# Mutating a minibinder against a histidine phosphatase family protein

The target is a histidine phosphatase family protein from Oscillospiraceae, possibly a single domain of it. Its site combines a pocket of polar and aromatic residues, neighbouring helices and a stretch near the C-terminus.

Target sequence: MARQQSHRIRSRADRKREAVVTTVYLVRHGEAEGNVLPYFQGTADTDLTDKGRTQLDYLAERFRDIPLDAVYYSPWRRAKATAEAVNRAHHVEMIPEYDLHELDGGDWEGIPVSELQTRYPAEFRVWTDQIWKFQAPHGETMQSVYDRMAAAVTRIARENAGKTIAVCSHGCALRNFLCYVEFGDIARLNDTGWADNTAVSCAEYDPEKGWRLIMKNSISHLPKELRARPNPAWSADSEEETA

The starting binder has 76 residues and three helices: ETEEEMIEYNYNYLKRQYSSDNEDFKQLDRLYEMMKAIADGTDDSNLSDEERKKLYEKLKLAVQVPIYWILADQMS

Modelled complex:
């Protein structure tokens, strides 16, 4: 009886792609102080909340079985701590990358979100309607975030041909990079979803073919109570409020 | 622009961001609809004017705070 090819090894094209393709996991930091208070949190070096630290335990568990060769991170504390959790079971090289930092919001920095619309009505409307045109006074343009994230992550991927790496960064920064990978057009930024705290995306970089998005903004490692939600604690279940 | 107009603007912005099937946003949407019904005088309640005002302020906070948390999440 002729032997079946049930043990067929992967195709020659699959093996070549694995040798040159970089696999990049993209991770947003855990919940930090500005996410809760709430205020604009770009250049402020805020720390994780207790909930954020608990989210990182689940993130670390998710990465335990994902092989990694290196971890790159924004040097801000909230992103560095997230990178440390990603690396907890791996102990691979950790490399700080300044260009992975969050949007520098200039005059918006540290202002309660409730005050931004009143104090900066024109800029707030740009944020909501045409975010790719955004710039706060004395701040970074959204175009600058798009350009530096695309350049930095692509350079990192080229330097890690055939490897699997993690990149830990921030919500707006990663949204710009994912927009670049998915659309190649910053004007599509409004069509790009927001990552939750600790959300994991995955993209592959082929030096000949460019980027391919594999997974976007997964939070499957988080139990329901640790996920960001619009208002679970403020539900109209009024019986406790009447006491 | 009034506080109520800003809340409505921000809510409609967030509504465009979420699937109609998102369970957490459905909860926020229900609270927003209740708040609007009381504000517009279209609620079906037997509350006194004082009780209606008190309930409106509670609903406004219950809607407003999560909207700002969601916006702050996008701003970090």

Helix 1 lies against the target's Gln117, Phe124 and Thr128, while the end of helix 3 and the tail reach toward the target's Arg28, Pro38 and Phe40. All structures and binding outcomes here are computational estimates, and none has been measured. Each step mutates the running best, initially the starting design, and is compared with it.

1. What happens with proline in place of Gln17, in the binder's helix 1? Result: the design ranks lower. Gln17 only grazes the target's Trp194, and the mutant cannot be placed reliably, so contacts explain little. Proline lacks a backbone amide hydrogen and may disturb the helix.

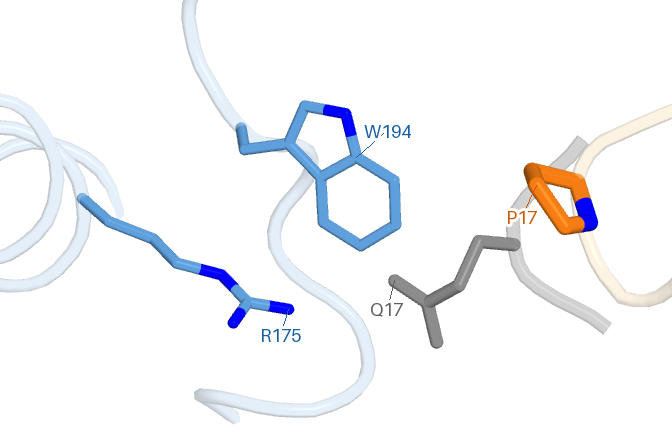
Proline in place of Gln17, with the old side chain gray, the new one orange and the target's Arg175 and Trp194 blue. These views use one predicted model apiece and draw its polar contacts as dashes; the text follows the consensus of the predictions, so the two can differ.

2. How does helix 3 take phenylalanine in place of Trp69, valine in place of Leu71 and tyrosine in place of Ala72? Result: this combination ranks far lower. Originally, Trp69 hydrogen-bonds to the backbone of the target's Val36, Leu71 rests on target Val113, and Ala72 on target Pro38. The mutant has no dependable pose. A missing ring NH or crowding at position 72 could matter, but neither is isolated.

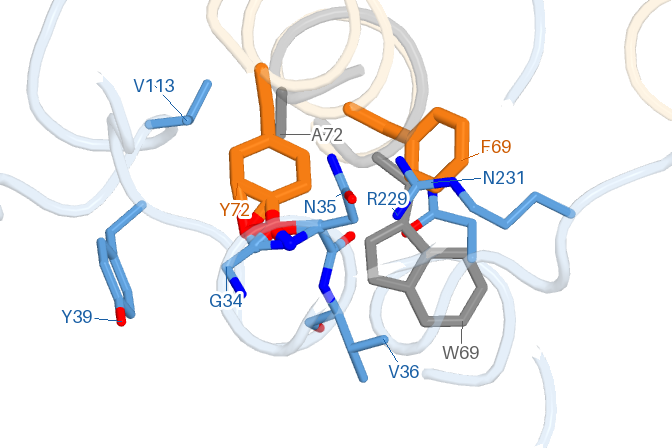
Tyrosine in place of Ala72 and phenylalanine in place of Trp69, with the target's Val36, Tyr39 and Val113.

3. What about serine in place of Ala72, alone? Result: it ranks lower. Serine keeps the contact with target Pro38 and adds target Val113, but the binder shifts, and its Trp69 loses hold of the target's Val36 backbone and Pro38. Even a small hydroxyl seems to unsettle this nonpolar spot.

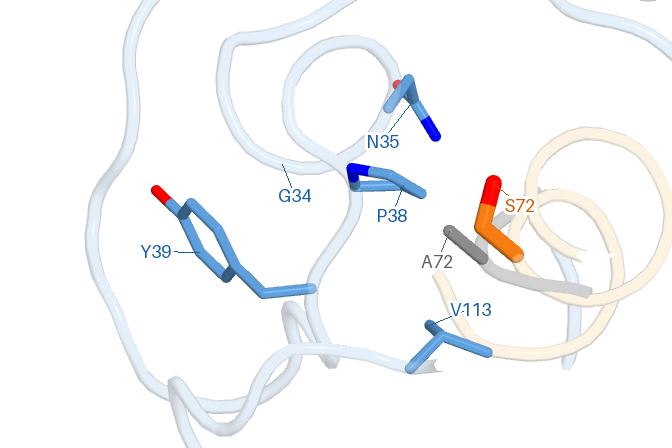
Serine in place of Ala72, with the target's Pro38 and Val113.

4. What follows from lysine in place of Met6, lysine in place of Arg30 and isoleucine in place of Leu71, one in each helix? Result: the design ranks far higher and becomes the running best, carrying all three forward. Lys6 still lies against target Gln117, and its amine adds a hydrogen bond to target Thr118. Ile71 extends its nonpolar contact from target Val113 to target Phe124. Position 30 has no steady partner before or after. Elsewhere, the binder's Gln17 gains hydrogen bonds to the target's Arg175 and Trp194. No single mutation can take the credit.

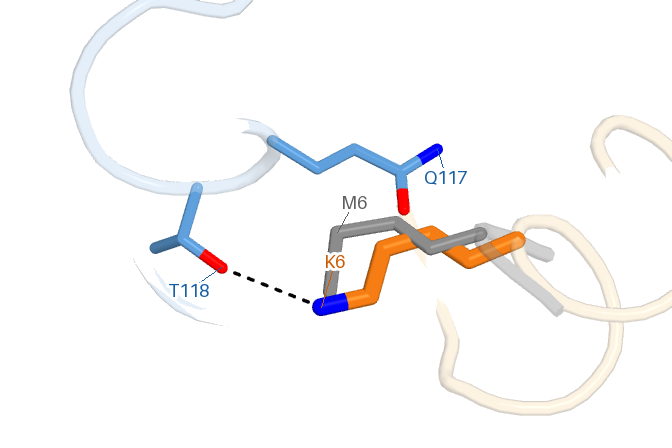
Lysine in place of Met6, with the target's Gln117 and Thr118.

5. How does lysine in place of Ala72, in helix 3, fare? Result: it ranks far lower. The long side chain leaves target Pro38, touching the target's Leu37 and Val113 and bonding to its Gly34 backbone. Meanwhile the binder's Met75 loses its backbone hydrogen bond with target Gln41. Making room for lysine apparently costs more than its new contacts return.

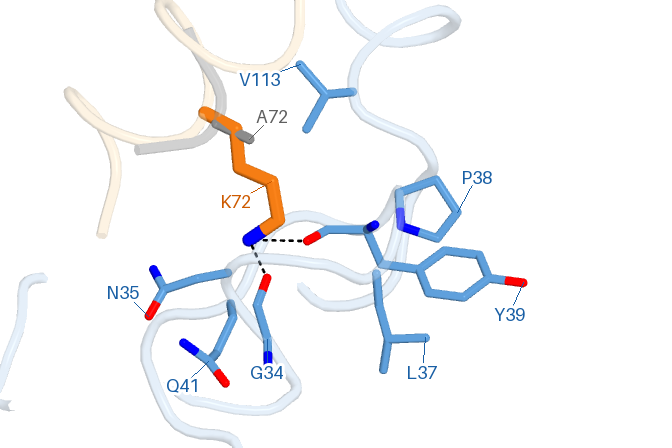
Lysine in place of Ala72, with the target's Gly34, Leu37, Pro38 and Val113.

6. What does leucine in place of Glu23 do in helix 2? Result: the variant ranks far lower. Glu23 lies against the target's Arg227 and Ala228, whereas leucine meets the target's Asn231, Pro232, Trp234 and Ser235. The pose shifts and the binder's Gln17 loses its hydrogen bonds. Perhaps leucine draws the binder out of position as it settles among less polar neighbours.

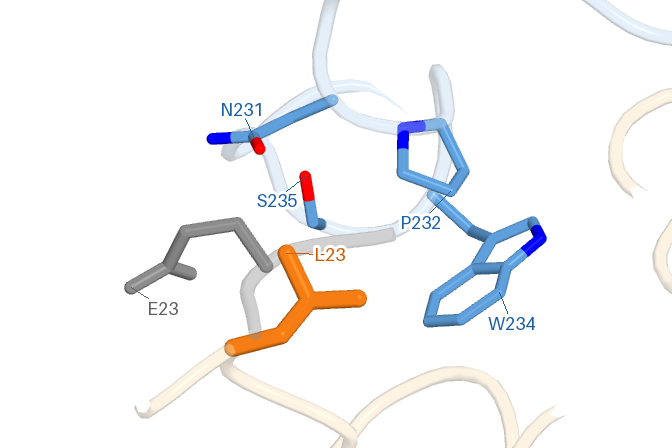
Leucine in place of Glu23, with the old binder laid onto the new pose beside the target's Asn231, Pro232, Trp234 and Ser235.

7. What comes of asparagine in place of Gln17, tyrosine in place of Trp69 and, in the tail, phenylalanine in place of Met75? Result: the design ranks about level, and the running best stays. The shorter Asn17 gives up hydrogen bonds to the target's Arg175 and Trp194. Tyr69 remains on target Pro38 but loses the bond to target Val36. Phe75 keeps methionine's aromatic neighbours and adds the target's Val113 and Leu116. Gains may offset losses, or each change may matter little.

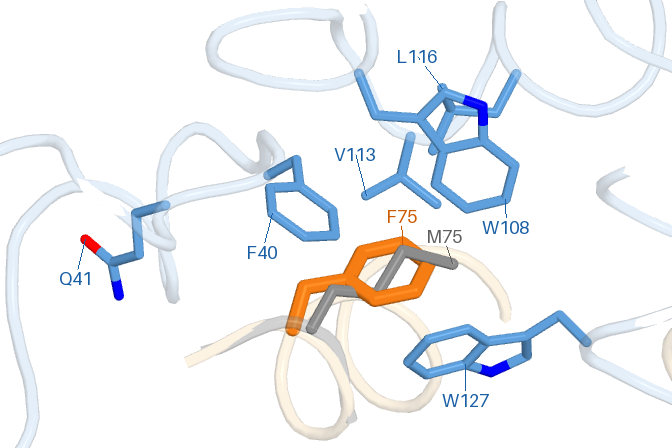
Phenylalanine in place of Met75, with the target's Phe40, Trp108, Val113, Leu116 and Trp127.

8. And glutamine in place of Leu31, in helix 2? Result: this one ranks far lower. Leucine sits against the target's Trp234, while glutamine finds no lasting partner, and the hydrogen bond from binder Asn22 to target Asp196 also disappears. The broad indole ring probably needs a hydrophobic cover that an amide cannot supply.

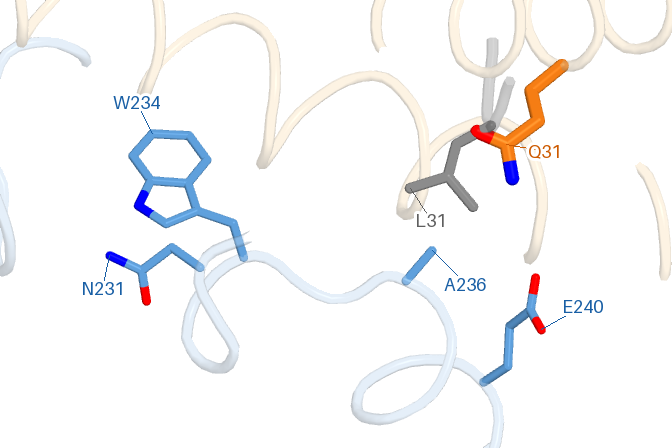
Glutamine in place of Leu31, with the target's Asn231 and Trp234.

9. How does helix 1 respond to aspartate in place of Tyr9, arginine in place of Tyr13 and phenylalanine in place of Arg16? Result: together they rank far lower. Tyr9's hydrogen bonds to the target's Thr128 and Asp129 vanish, as does Arg16's salt bridge to that aspartate, and neither replacement makes steady contact. Arg13 stays on target Thr128 and forms its own bridge to target Asp129, but sits near the like-charged target Arg125. Lost contacts and repulsion may both contribute.

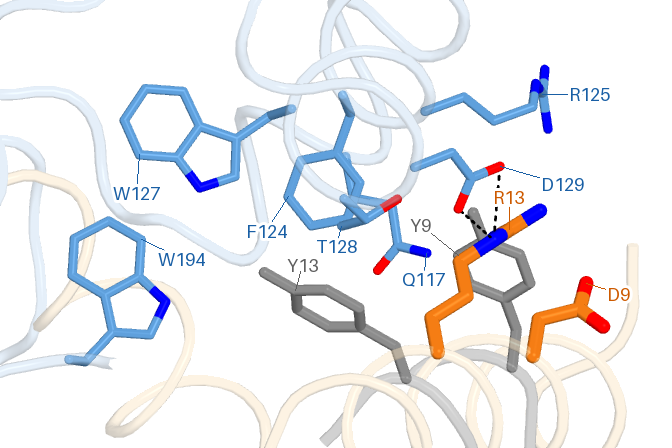
Arginine in place of Tyr13 and aspartate in place of Tyr9, with the target's Arg125, Thr128 and Asp129.

10. What is the effect of alanine in place of Tyr68, in helix 3? Result: the rank is essentially unchanged, and tyrosine is kept. Its ring lies on the target's Val113 and Ser114, with a hydrogen bond to target Gln117, whereas alanine merely brushes the target's Pro38 and Val113. Tyrosine's contacts thus appear to contribute little on balance.

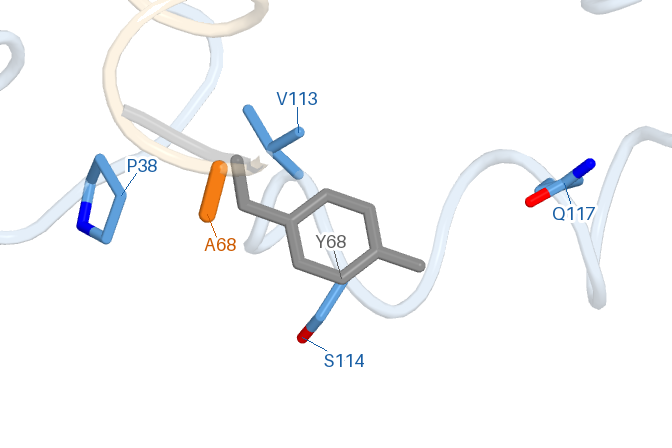
Alanine in place of Tyr68, with the target's Pro38, Val113, Ser114 and Gln117.

11. What about arginine in place of Lys30 in helix 2, with arginine in place of Lys58 and methionine in place of Ile71 in helix 3? Result: the trio ranks lower. Position 30 again has no steady partner. Arg58 loses lysine's contact with target Trp234 and its hydrogen bond to target Ser238, while Met71 keeps target Phe124 but leaves target Val113. Shape seems to matter even when charge and hydrophobicity are conserved, though the blame cannot be divided.

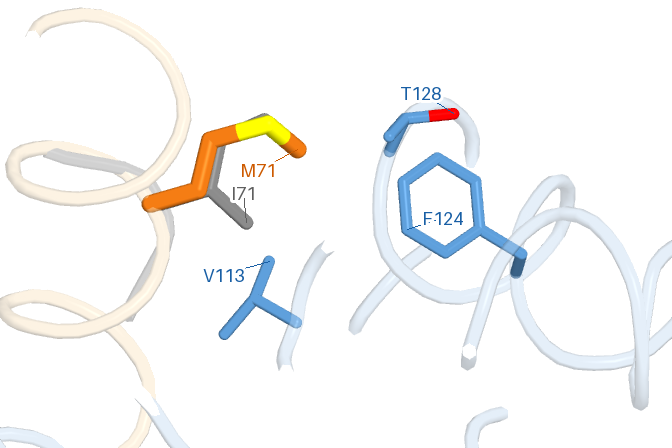
Methionine in place of Ile71, with the target's Val113, Phe124 and Thr128.

12. Where does isoleucine in place of Tyr68 leave the design? Result: it ranks far lower. Isoleucine still touches the target's Val113 and Ser114, without the bond to target Gln117, but the pose shifts and the binder's Glu23 leaves the target's Arg227 and Ala228. Since alanine is tolerated, losing tyrosine is an unlikely cause. Isoleucine's branching next to the backbone may fit poorly at this point in the helix.

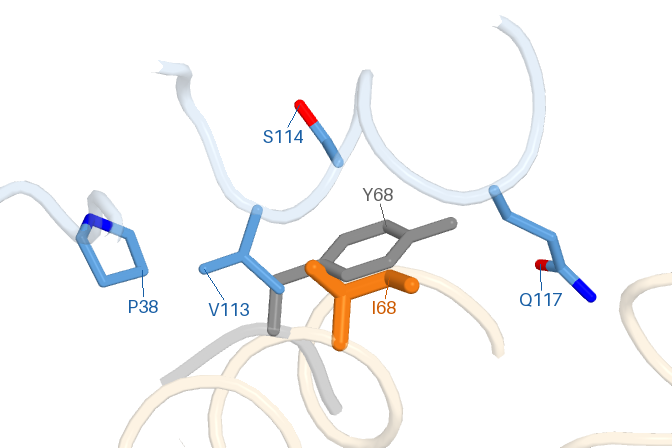
Isoleucine in place of Tyr68, with the target's Val113, Ser114 and Gln117.

13. What happens with glutamate in place of Gln74, at the end of helix 3? Result: the mutant ranks lower. Glutamate retains glutamine's contacts with the target's Trp127 and Trp194 and adds a salt bridge to target Arg175. However, the binder's Gln17 loses its hydrogen bonds to the target's Arg175 and Trp194. That rearrangement, or the cost of burying a charge beside aromatic rings, may outweigh the bridge.

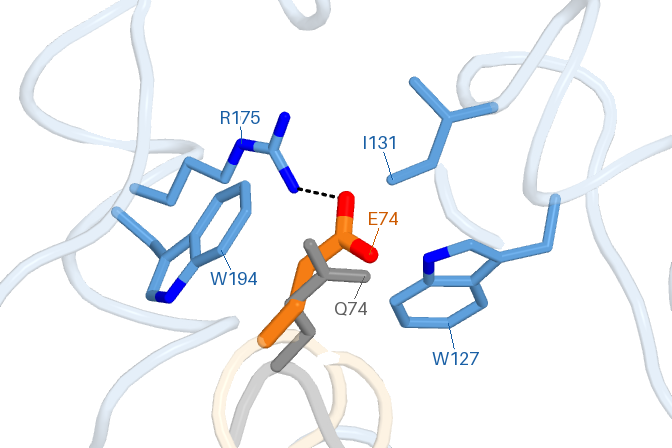
Glutamate in place of Gln74, with the target's Trp127, Arg175 and Trp194.

14. How do methionine in place of Tyr13, tyrosine in place of Ala62 and lysine in place of Gln74 fare across helices 1 and 3? Result: they rank far lower. Met13 remains on target Thr128. Tyr62 bonds to target Asp237 but gives up alanine's contact with target Trp234 and its backbone hydrogen bond to target Asn231. Lys74 loses the hydrogen bond to target Trp127 and brings positive charge near target Arg175. Bulk and repulsion are both plausible causes.

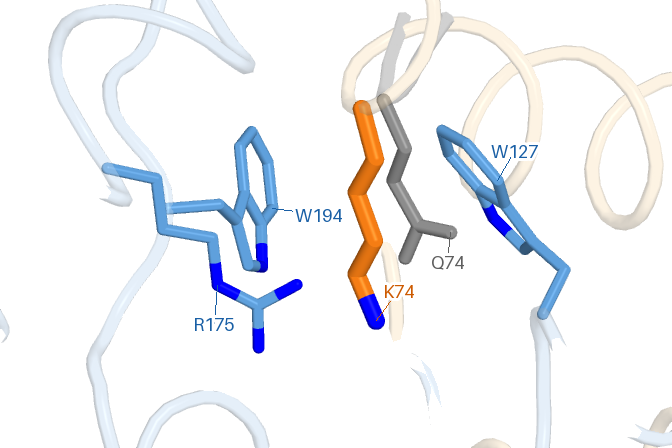
Lysine in place of Gln74, with the target's Trp127, Arg175 and Trp194.

15. What does methionine in place of Glu1 do at the binder's N-terminus? Result: the design ranks higher and becomes the running best. Glutamate has no steady partner, methionine only skims the target's Gln117, and the binder's Leu61 loses contact with target Ala233. The contacts do not explain this gain.

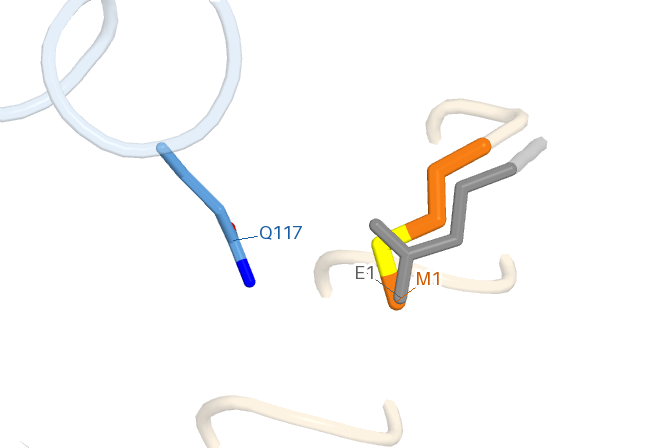
Methionine in place of Glu1, with the target's Gln117.

The best design overall comes from step 15. It carries Met1, Lys6, Lys30 and Ile71, ranks far higher than the start, and has a confidently predicted interface. In this model its Lys30 also forms a salt bridge with the target's Glu239.

Final sequence: MTEEEKIEYNYNYLKRQYSSDNEDFKQLDKLYEMMKAIADGTDDSNLSDEERKKLYEKLKLAVQVPIYWIIADQMS

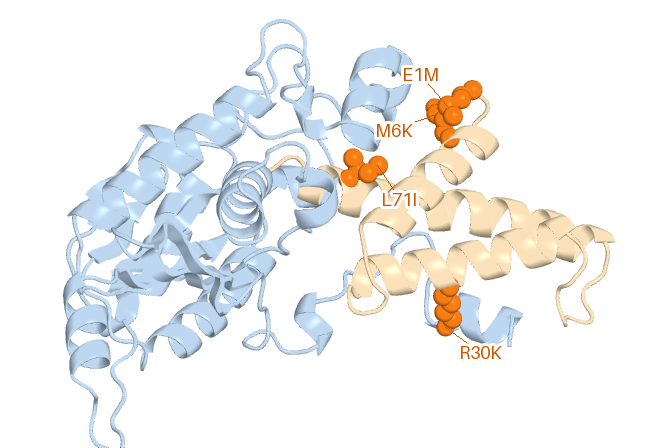
The final complex, with the target pale blue, the binder pale orange and side chains that differ from the start as orange spheres.

What, then, does this target want from a binder? On helix 1, the predictions favor keeping the aromatic Tyr9 and Tyr13 and the positive Arg16 facing the target's Thr128 and Asp129. They favor Lys6, Lys30 and Ile71 as a set, and Met1 for unclear reasons. Around the target's Trp234, the preferred model has hydrophobic Leu31, small Ala62 and the long chain of Lys58. At the pocket, it keeps aromatic Trp69 and compact Ala72 on target Pro38, neutral Gln74 beside target Trp127, and hydrophobic Met75 among the target's rings. The binder's Asp73 and Ser76 supply polar contacts there, though neither is varied.

The predictions disfavor proline at binder position 17, leucine at 23, a polar amide at 31, larger or more polar residues at 72 and, probably, either charge at 74. Position 68 accepts alanine but not isoleucine. Throughout, a new hydrogen bond or salt bridge has to be weighed against what the rest of the modelled interface gives up.